# A minibinder for a Vibrio universal stress protein

The site on this Vibrio universal stress protein posed a mixed chemical problem: a strand edge offered backbone hydrogen bonds, while the neighbouring helices and loops presented both polar and hydrophobic side chains.

Target sequence: MYLYPTVLVAINPNDLHAKQLIIKAATIAKQNQAELHLAYVEKGIFNIHYLYRDEGLFNFHPGKELDRIQQLHELSQSSPYPVKNIHFAAGEVIKHLEDLIDEVEAKLVIVGHKNKLTHFFGGIEKDLSADLHCDVLQVHCFD

Starting binder: MSRDIRATIENDNGEESIVVASADDPSIRITIPIDAGDTSKDVAEKFEEAIEKLEEILEEMEQ

Folding the sequences together gives this model.
Amino acid sequence: MYLYPTVLVAINPNDLHAKQLIIKAATIAKQNQAELHLAYVEKGIFNIHYLYRDEGLFNFHPGKELDRIQQLHELSQSSPYPVKNIHFAAGEVIKHLEDLIDEVEAKLVIVGHKNKLTHFFGGIEKDLSADLHCDVLQVHCFD
Amino acid sequence: MSRDIRATIENDNGEESIVVASADDPSIRITIPIDAGDTSKDVAEKFEEAIEKLEEILEEMEQ
């Protein structure tokens, strides 16, 4: 009997602990035979710079979103358990995360712990709506 | 009108595709297949293409 048919991992692929987080999340998803979804939500406006063809290279400012998409896809390929969908959004972090939880019907959201010595209780688990019926697991990762 | 965009790599039994959609109206979307030989860099470049197309559509709707 399995508790979680769908597991969502909120992950920043540029985080030092991203690989540990995905390994732990993949293990939990495998134990539950769950669909595993990755999500990265960046605070701010979605900002992608385009290369003008006549300029060759203008003020190329590689959109942080493009780098994160590439890194997140690379990270998903290293997962020991198949990743179903990779979600990327920018804007209001909690709003987008709640929308994703509803959309994929996630019953578990896995997040990393930012600092073992201090707690940020404005974190994702504290801000998510109780109406979502989604458990939150905060994973401790080691340097 | 908001130009907030949501982007997803969908994997259907090893067949990957890129979906880029308006956050305000998800029916406004672009889908591009990811080919078997694509690297993660190729995937990011396809996202750029999809986002450019979506932004052109959203811009025209504002006129």

The starting binder, the initial lead, paired its first strand with target Lys84, Ile86 and Phe88, and laid its helix along target Leu66 to Glu74. All structures and changes in binding were computed, not measured. Below, residues belong to the binder unless labelled as the target's.

1. With p.Ser40Glu and p.Glu48Asp, engagement with the target was predicted to be impaired. In the binder's helix, Ser40 had hydrogen-bonded to target His73 and rested against target Glu74, while Glu48 lay on target Leu66. The variant could not be placed reliably. Repulsion between Glu40 and target Glu74 was plausible, but neither mutation was tested alone.

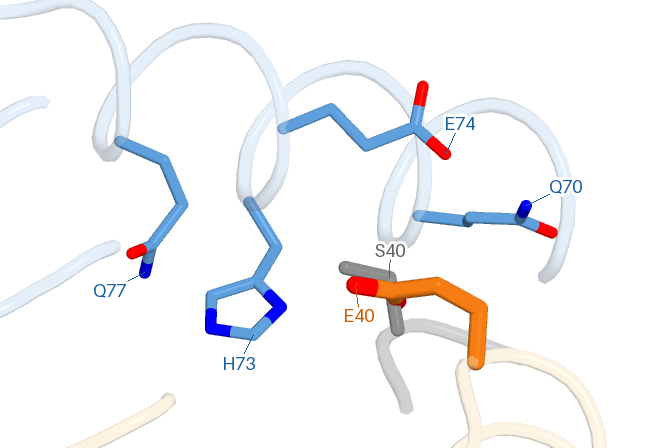
Mutation p.Ser40Glu beside target Gln70, His73, Glu74 and Gln77, with the old side chain gray, the new one orange and target residues blue. Each close-up shows one of several predicted models, with close polar atoms joined by dashes; the discussion ignores those that don't recur across predictions.

2. Predicted binding after p.Glu52Gln and p.Glu55Arg was about the same, and the current lead stayed. Neither helix glutamate had held a steady contact. Gln52 made none either, and Arg55 only grazed target His49. Ala44 gained contact with target Ile69, without evident benefit.

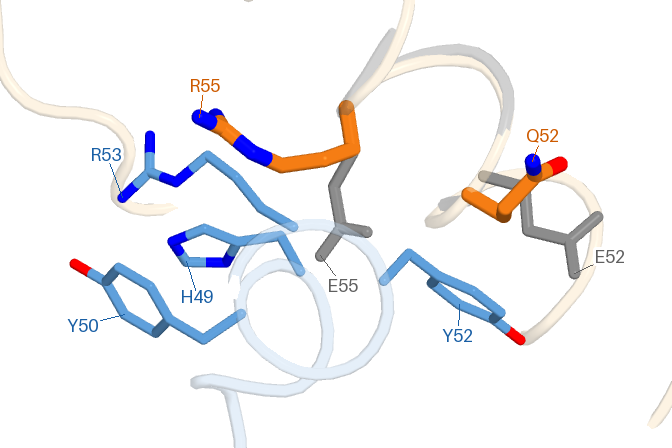
Mutations p.Glu52Gln and p.Glu55Arg with target His49, Tyr50, Tyr52 and Arg53.

3. For modelled binding, p.Ile9Ala was detrimental. Ile9, in the first strand, had paired its backbone with target Ile86 and pressed its side chain against target His73 and Ile86. Alanine left no dependable bound arrangement, suggesting that strand pairing needed hydrophobic support here.

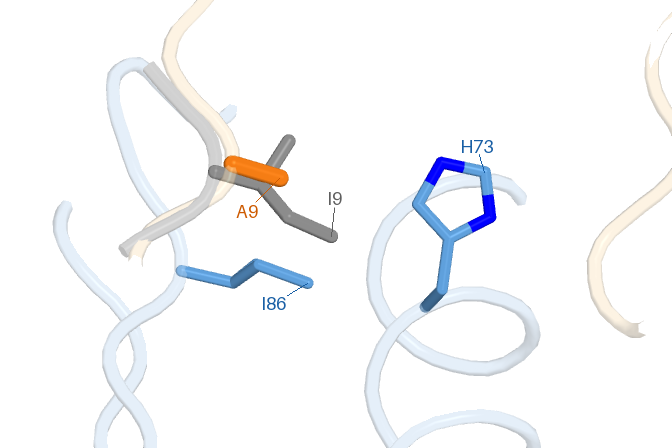
Mutation p.Ile9Ala with target His73 and Ile86.

4. The variant with p.Asp4Glu and p.Glu48Leu looked like a better binder in the predictions and became the current lead. Loop residue Glu4 hydrogen-bonded to target His96, where the shorter aspartate had lacked a steady partner. Leu48 kept the contact with target Leu66 and added target Leu51, plausibly suiting these leucines better than a carboxylate had. Either mutation could have supplied the gain.

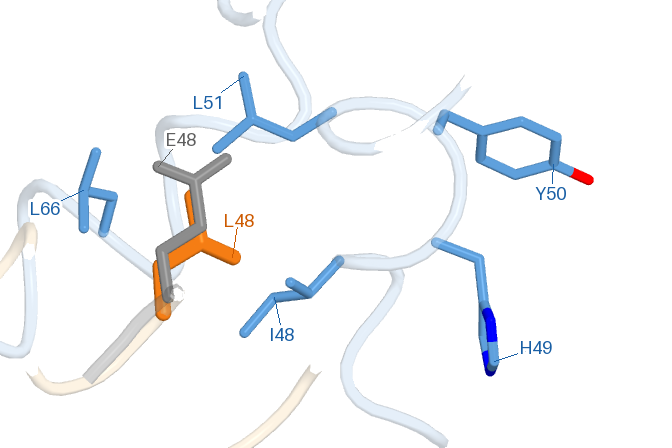
Mutation p.Glu48Leu with target Ile48, His49, Tyr50, Leu51 and Leu66.

5. Once the binder took on p.Glu55Lys, its computed engagement was enhanced, and the mutation was carried forward. In the current lead, Glu55 had hydrogen-bonded to target His49; lysine merely brushed target Tyr50. That local loss did not explain the improvement. The benefit may have arisen elsewhere, as Glu16 gained a hydrogen bond to target Gln77, and Ser40 and Lys41 settled against target Gln70.

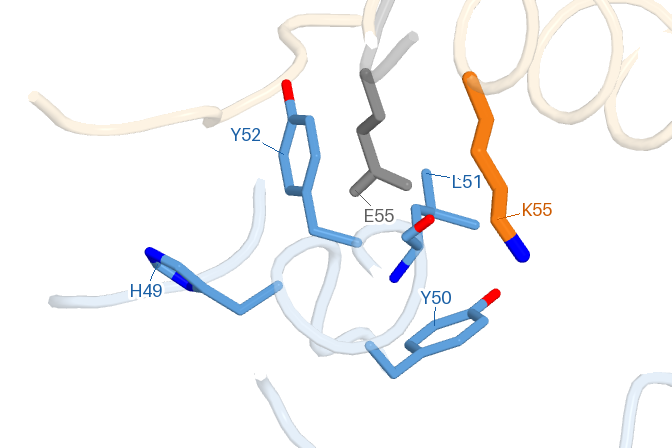
Mutation p.Glu55Lys with target His49, Tyr50, Leu51 and Tyr52.

6. Binding after p.Thr8Glu and p.Ser40Leu was predicted to be far weaker. Strand residue Thr8 had rested on target Asn85, and Ser40 had fitted against target Gln70, His73 and Glu74. No reliable complex emerged. Leucine added bulk and lacked serine's hydroxyl, a possible cause, although the new charge at position 8 may also have mattered.

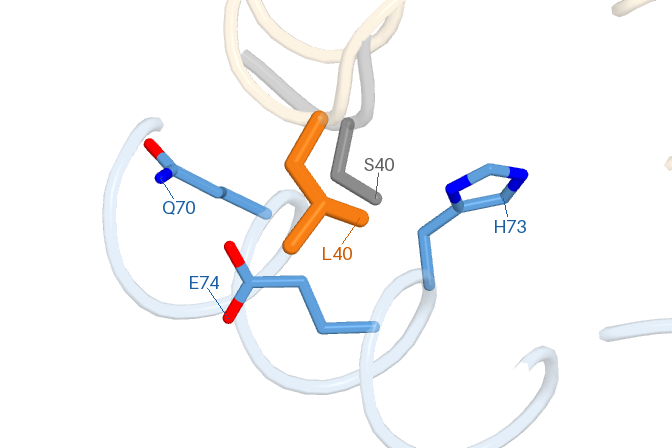
Mutation p.Ser40Leu, overlaid on the earlier design's pose, with target Gln70, His73 and Glu74.

7. For binding to the target, p.Ile5Leu was computed to be detrimental. Ile5, in the first strand, had only skimmed target Ile48 and Ala89. Leucine met target Phe58 and the binder shifted, so the new hydrophobic contact may have come at the expense of the overall fit.

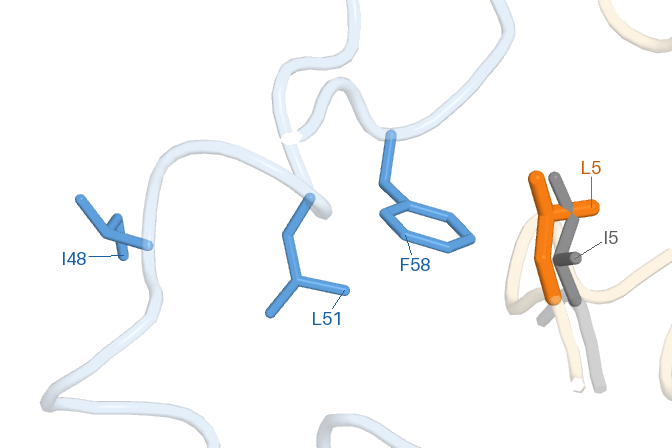
Mutation p.Ile5Leu with target Ile48, Leu51 and Phe58.

8. The modelled p.Ile30Val variant looked neither better nor worse than the current lead and was not kept. Neither side chain at this third-strand position steadily contacted the target, which probably made the lost methyl group unimportant.

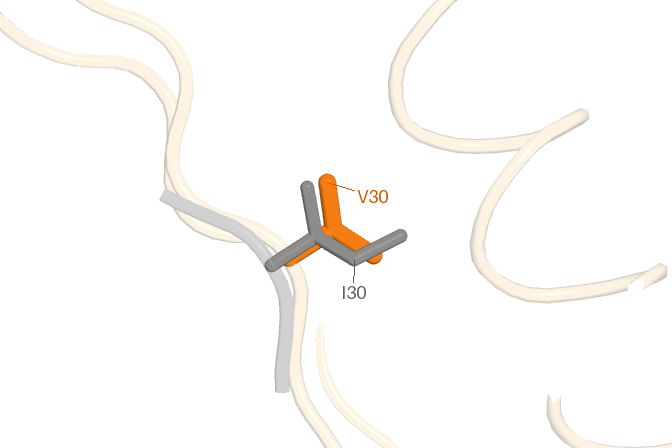
Mutation p.Ile30Val, with no target residue near enough to draw.

9. With p.Asn11Asp, engagement was expected to be severely impaired. Asn11, in the first strand, had hydrogen-bonded to the backbone of target Val83. Aspartate lost that bond while keeping the backbone pairing with target Lys84. The likely reason was that an amide can donate a hydrogen bond and a carboxylate cannot.

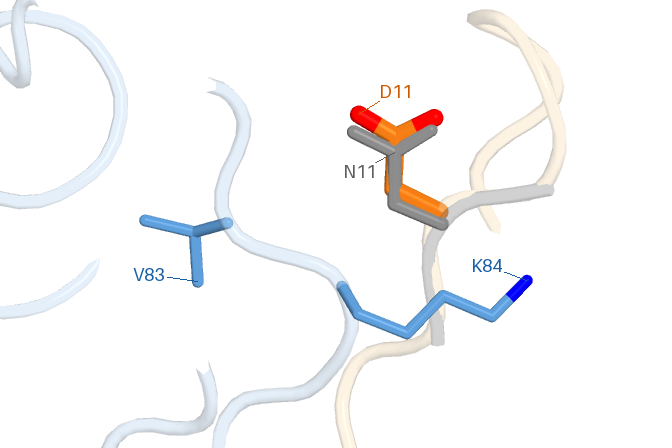
Mutation p.Asn11Asp with target Val83 and Lys84.

10. Predicted binding after p.Leu48Phe and p.Ile51Val was stronger, making this design the current lead. In the helix, Leu48 had rested on target Leu66 and Ile69, whereas Phe48 only grazed target Leu51 and Leu66. Val51, however, sat against target Phe46, which isoleucine had scarcely reached. Ile5 and Ala7 also closed on that residue, and Lys55 hydrogen-bonded to its backbone. The smaller valine may have let this cluster form, but the mutations were not separated.

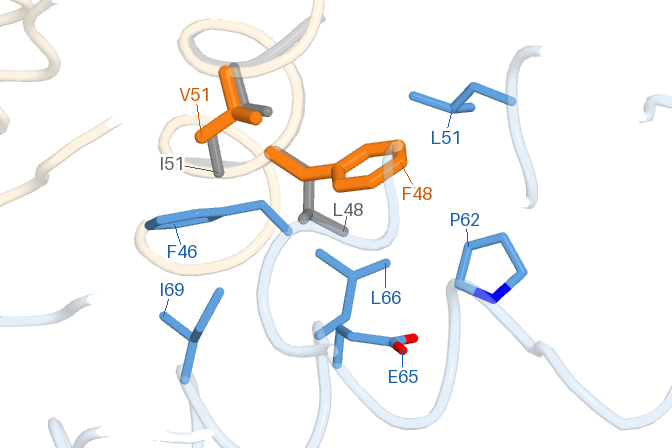
Mutations p.Leu48Phe and p.Ile51Val with target Phe46, Leu51, Pro62, Glu65, Leu66 and Ile69.

11. For computed binding, p.Ile9Val with p.Asp12Gly was strongly detrimental. Val9 kept its backbone and side-chain contacts with target Ile86 but lost isoleucine's reach to target His73 and Phe88. Position 12 brushed target Lys84 before and after. Reduced packing, a strand loosened by glycine, or both could have been responsible.

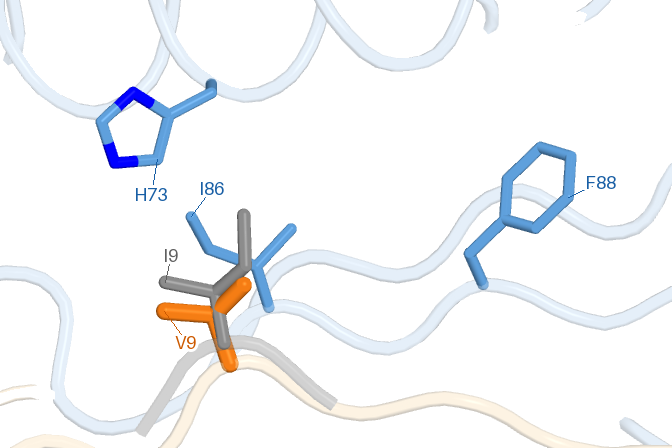
Mutation p.Ile9Val with target His73, Ile86 and Phe88.

12. The variant with p.Val43Gln and p.Val51Phe looked like a far worse binder than the current lead when modelled. These helix valines had lain against target His73 and Phe46, respectively, and their replacements gave no trustworthy placement. Either larger side chain might have crowded the interface.

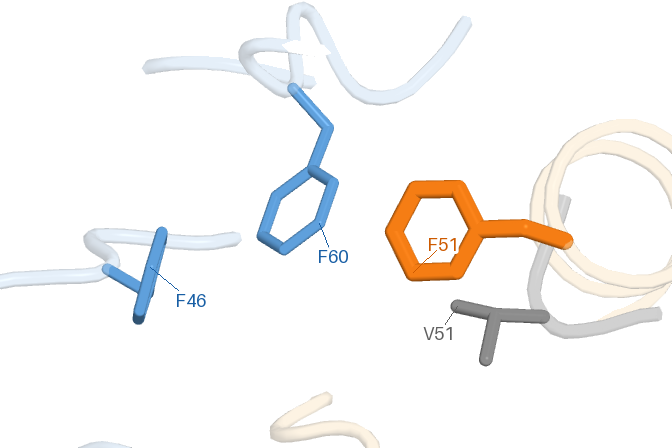
Mutation p.Val51Phe with target Phe46 and Phe60.

13. When the binder took on p.Arg6Pro and p.Ala7Leu, its predicted engagement was greatly impaired. Arg6 had formed a salt bridge with target Glu103, while Ala7 touched target Phe46 and paired with the backbone of target Phe88. The bound arrangement became uncertain. Proline removed the charge and probably distorted the strand, and leucine may have been too large.

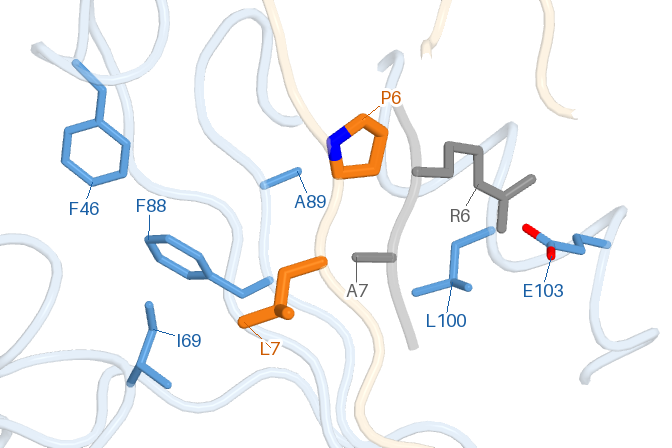
Mutations p.Arg6Pro and p.Ala7Leu with target Phe46, Ile69, Phe88, Ala89, Leu100 and Glu103.

14. Modelled binding after p.Asn11Tyr and p.Lys41Gln was far weaker. Tyr11 retained backbone pairing with target Lys84 but lost asparagine's additional hydrogen bond to it. In the helix, Gln41 hardly reached target Gln70, where lysine had rested. Either loss could have contributed.

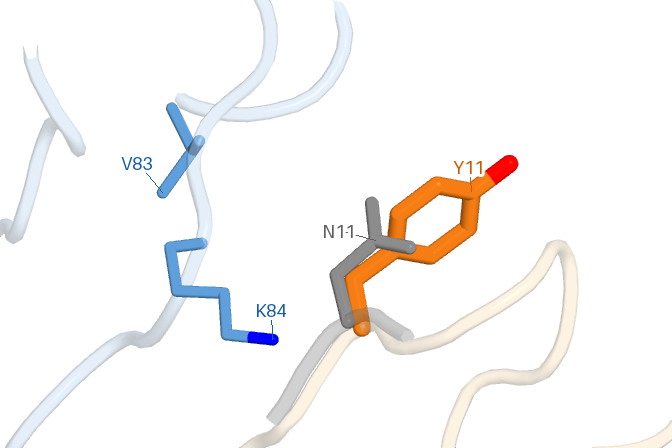
Mutation p.Asn11Tyr with target Val83 and Lys84.

15. For predicted binding, p.Glu16Asn was highly detrimental. From the second strand, Glu16 had hydrogen-bonded to target His73 and Gln77. Asparagine held no steady contact, and Ile9 also parted from target His73. The position appeared to need glutamate's reach, its charge, or both.

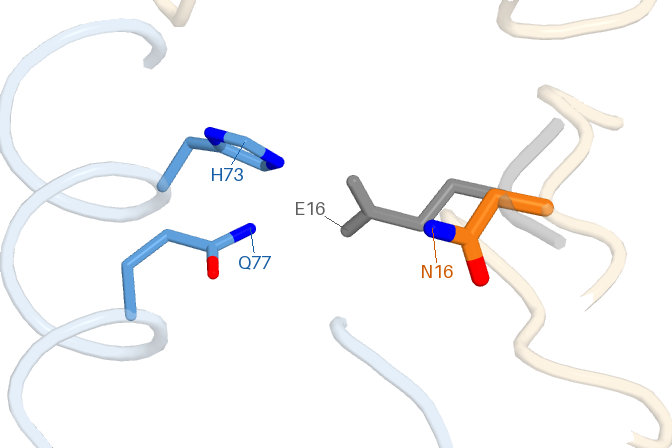
Mutation p.Glu16Asn with target His73 and Gln77.

16. The p.Lys41Ser variant looked like a worse binder than the current lead in the predictions. Lysine had lain along target Gln70, which serine only skimmed, presumably because it was too short. Ile5, Ala7 and Phe47 also lost contact with target Phe46.

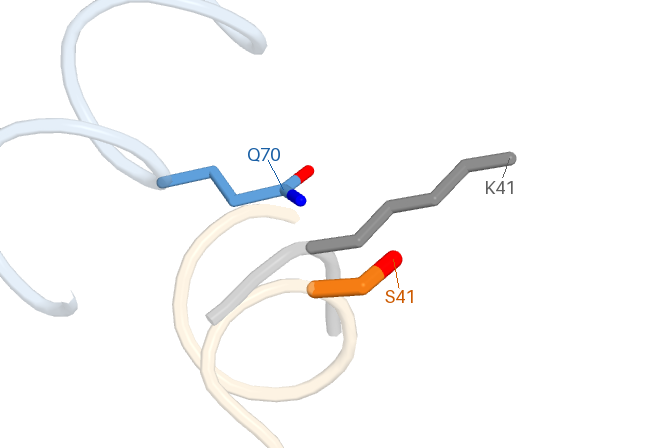
Mutation p.Lys41Ser with target Gln70.

17. With p.Glu59Leu, engagement was expected to be impaired. Near the helix end, Glu59 had lacked a steady partner, and leucine merely brushed target Arg53, a poor chemical match. Ile5 and Ala7 came away from target Phe46, although the local contacts did not explain why.

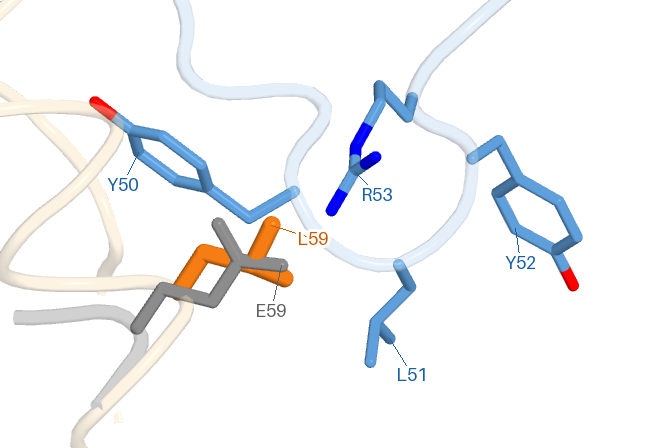
Mutation p.Glu59Leu with target Tyr50, Leu51, Tyr52 and Arg53.

18. Computed binding after p.Glu45Gly was far weaker. Both residues only grazed target Leu66, so direct contact offered no explanation. Glycine may have destabilized the helix, consistent with Ile5, Ala7 and Phe47 all losing contact with target Phe46.

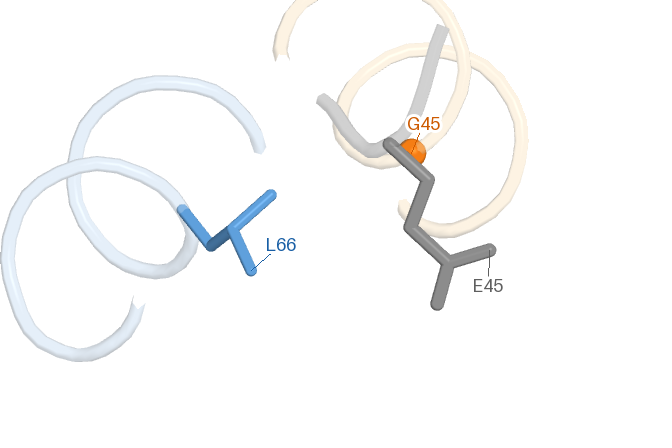
Mutation p.Glu45Gly with target Leu66.

Design 10 was the best overall, carrying p.Asp4Glu, p.Glu48Phe, p.Ile51Val and p.Glu55Lys. It was predicted to bind far better than the starting binder, with a confidently modelled interface.

Final sequence: MSREIRATIENDNGEESIVVASADDPSIRITIPIDAGDTSKDVAEKFFEAVEKLKEILEEMEQ

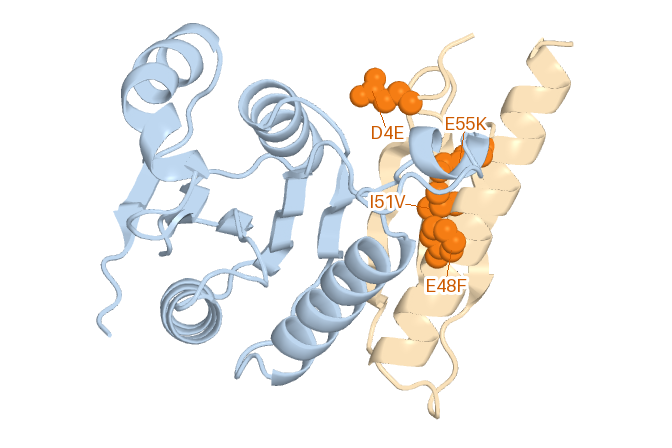
The final complex, with the target pale blue, the binder pale orange and side chains that differ from the start as orange spheres.

The predictions favored an intact binder strand paired with target Lys84, Ile86 and Phe88. Along it, they preferred isoleucine's hydrophobic bulk at position 9 and asparagine's amide at 11, with Arg6 facing target Glu103. Around target Gln70, His73 and Gln77, they favored a long acidic residue at 16 and lysine's long chain at 41. Small Ser40 and Val43 also appeared suitable, although they were changed only in paired mutations.

Around target Phe46, the favored design brought together nonpolar Ile5, Ala7, Phe47 and Val51, with Lys55 and a hydrophobic residue at 48 nearby. The predictions argued against shortening positions 9, 16 or 41, against leucine at 5 or 59, and against glycine at helix position 45. On the less certain evidence of paired mutations, they also disfavored proline or glycine in the pairing strand and extra bulk at 7, 40, 43 or 51.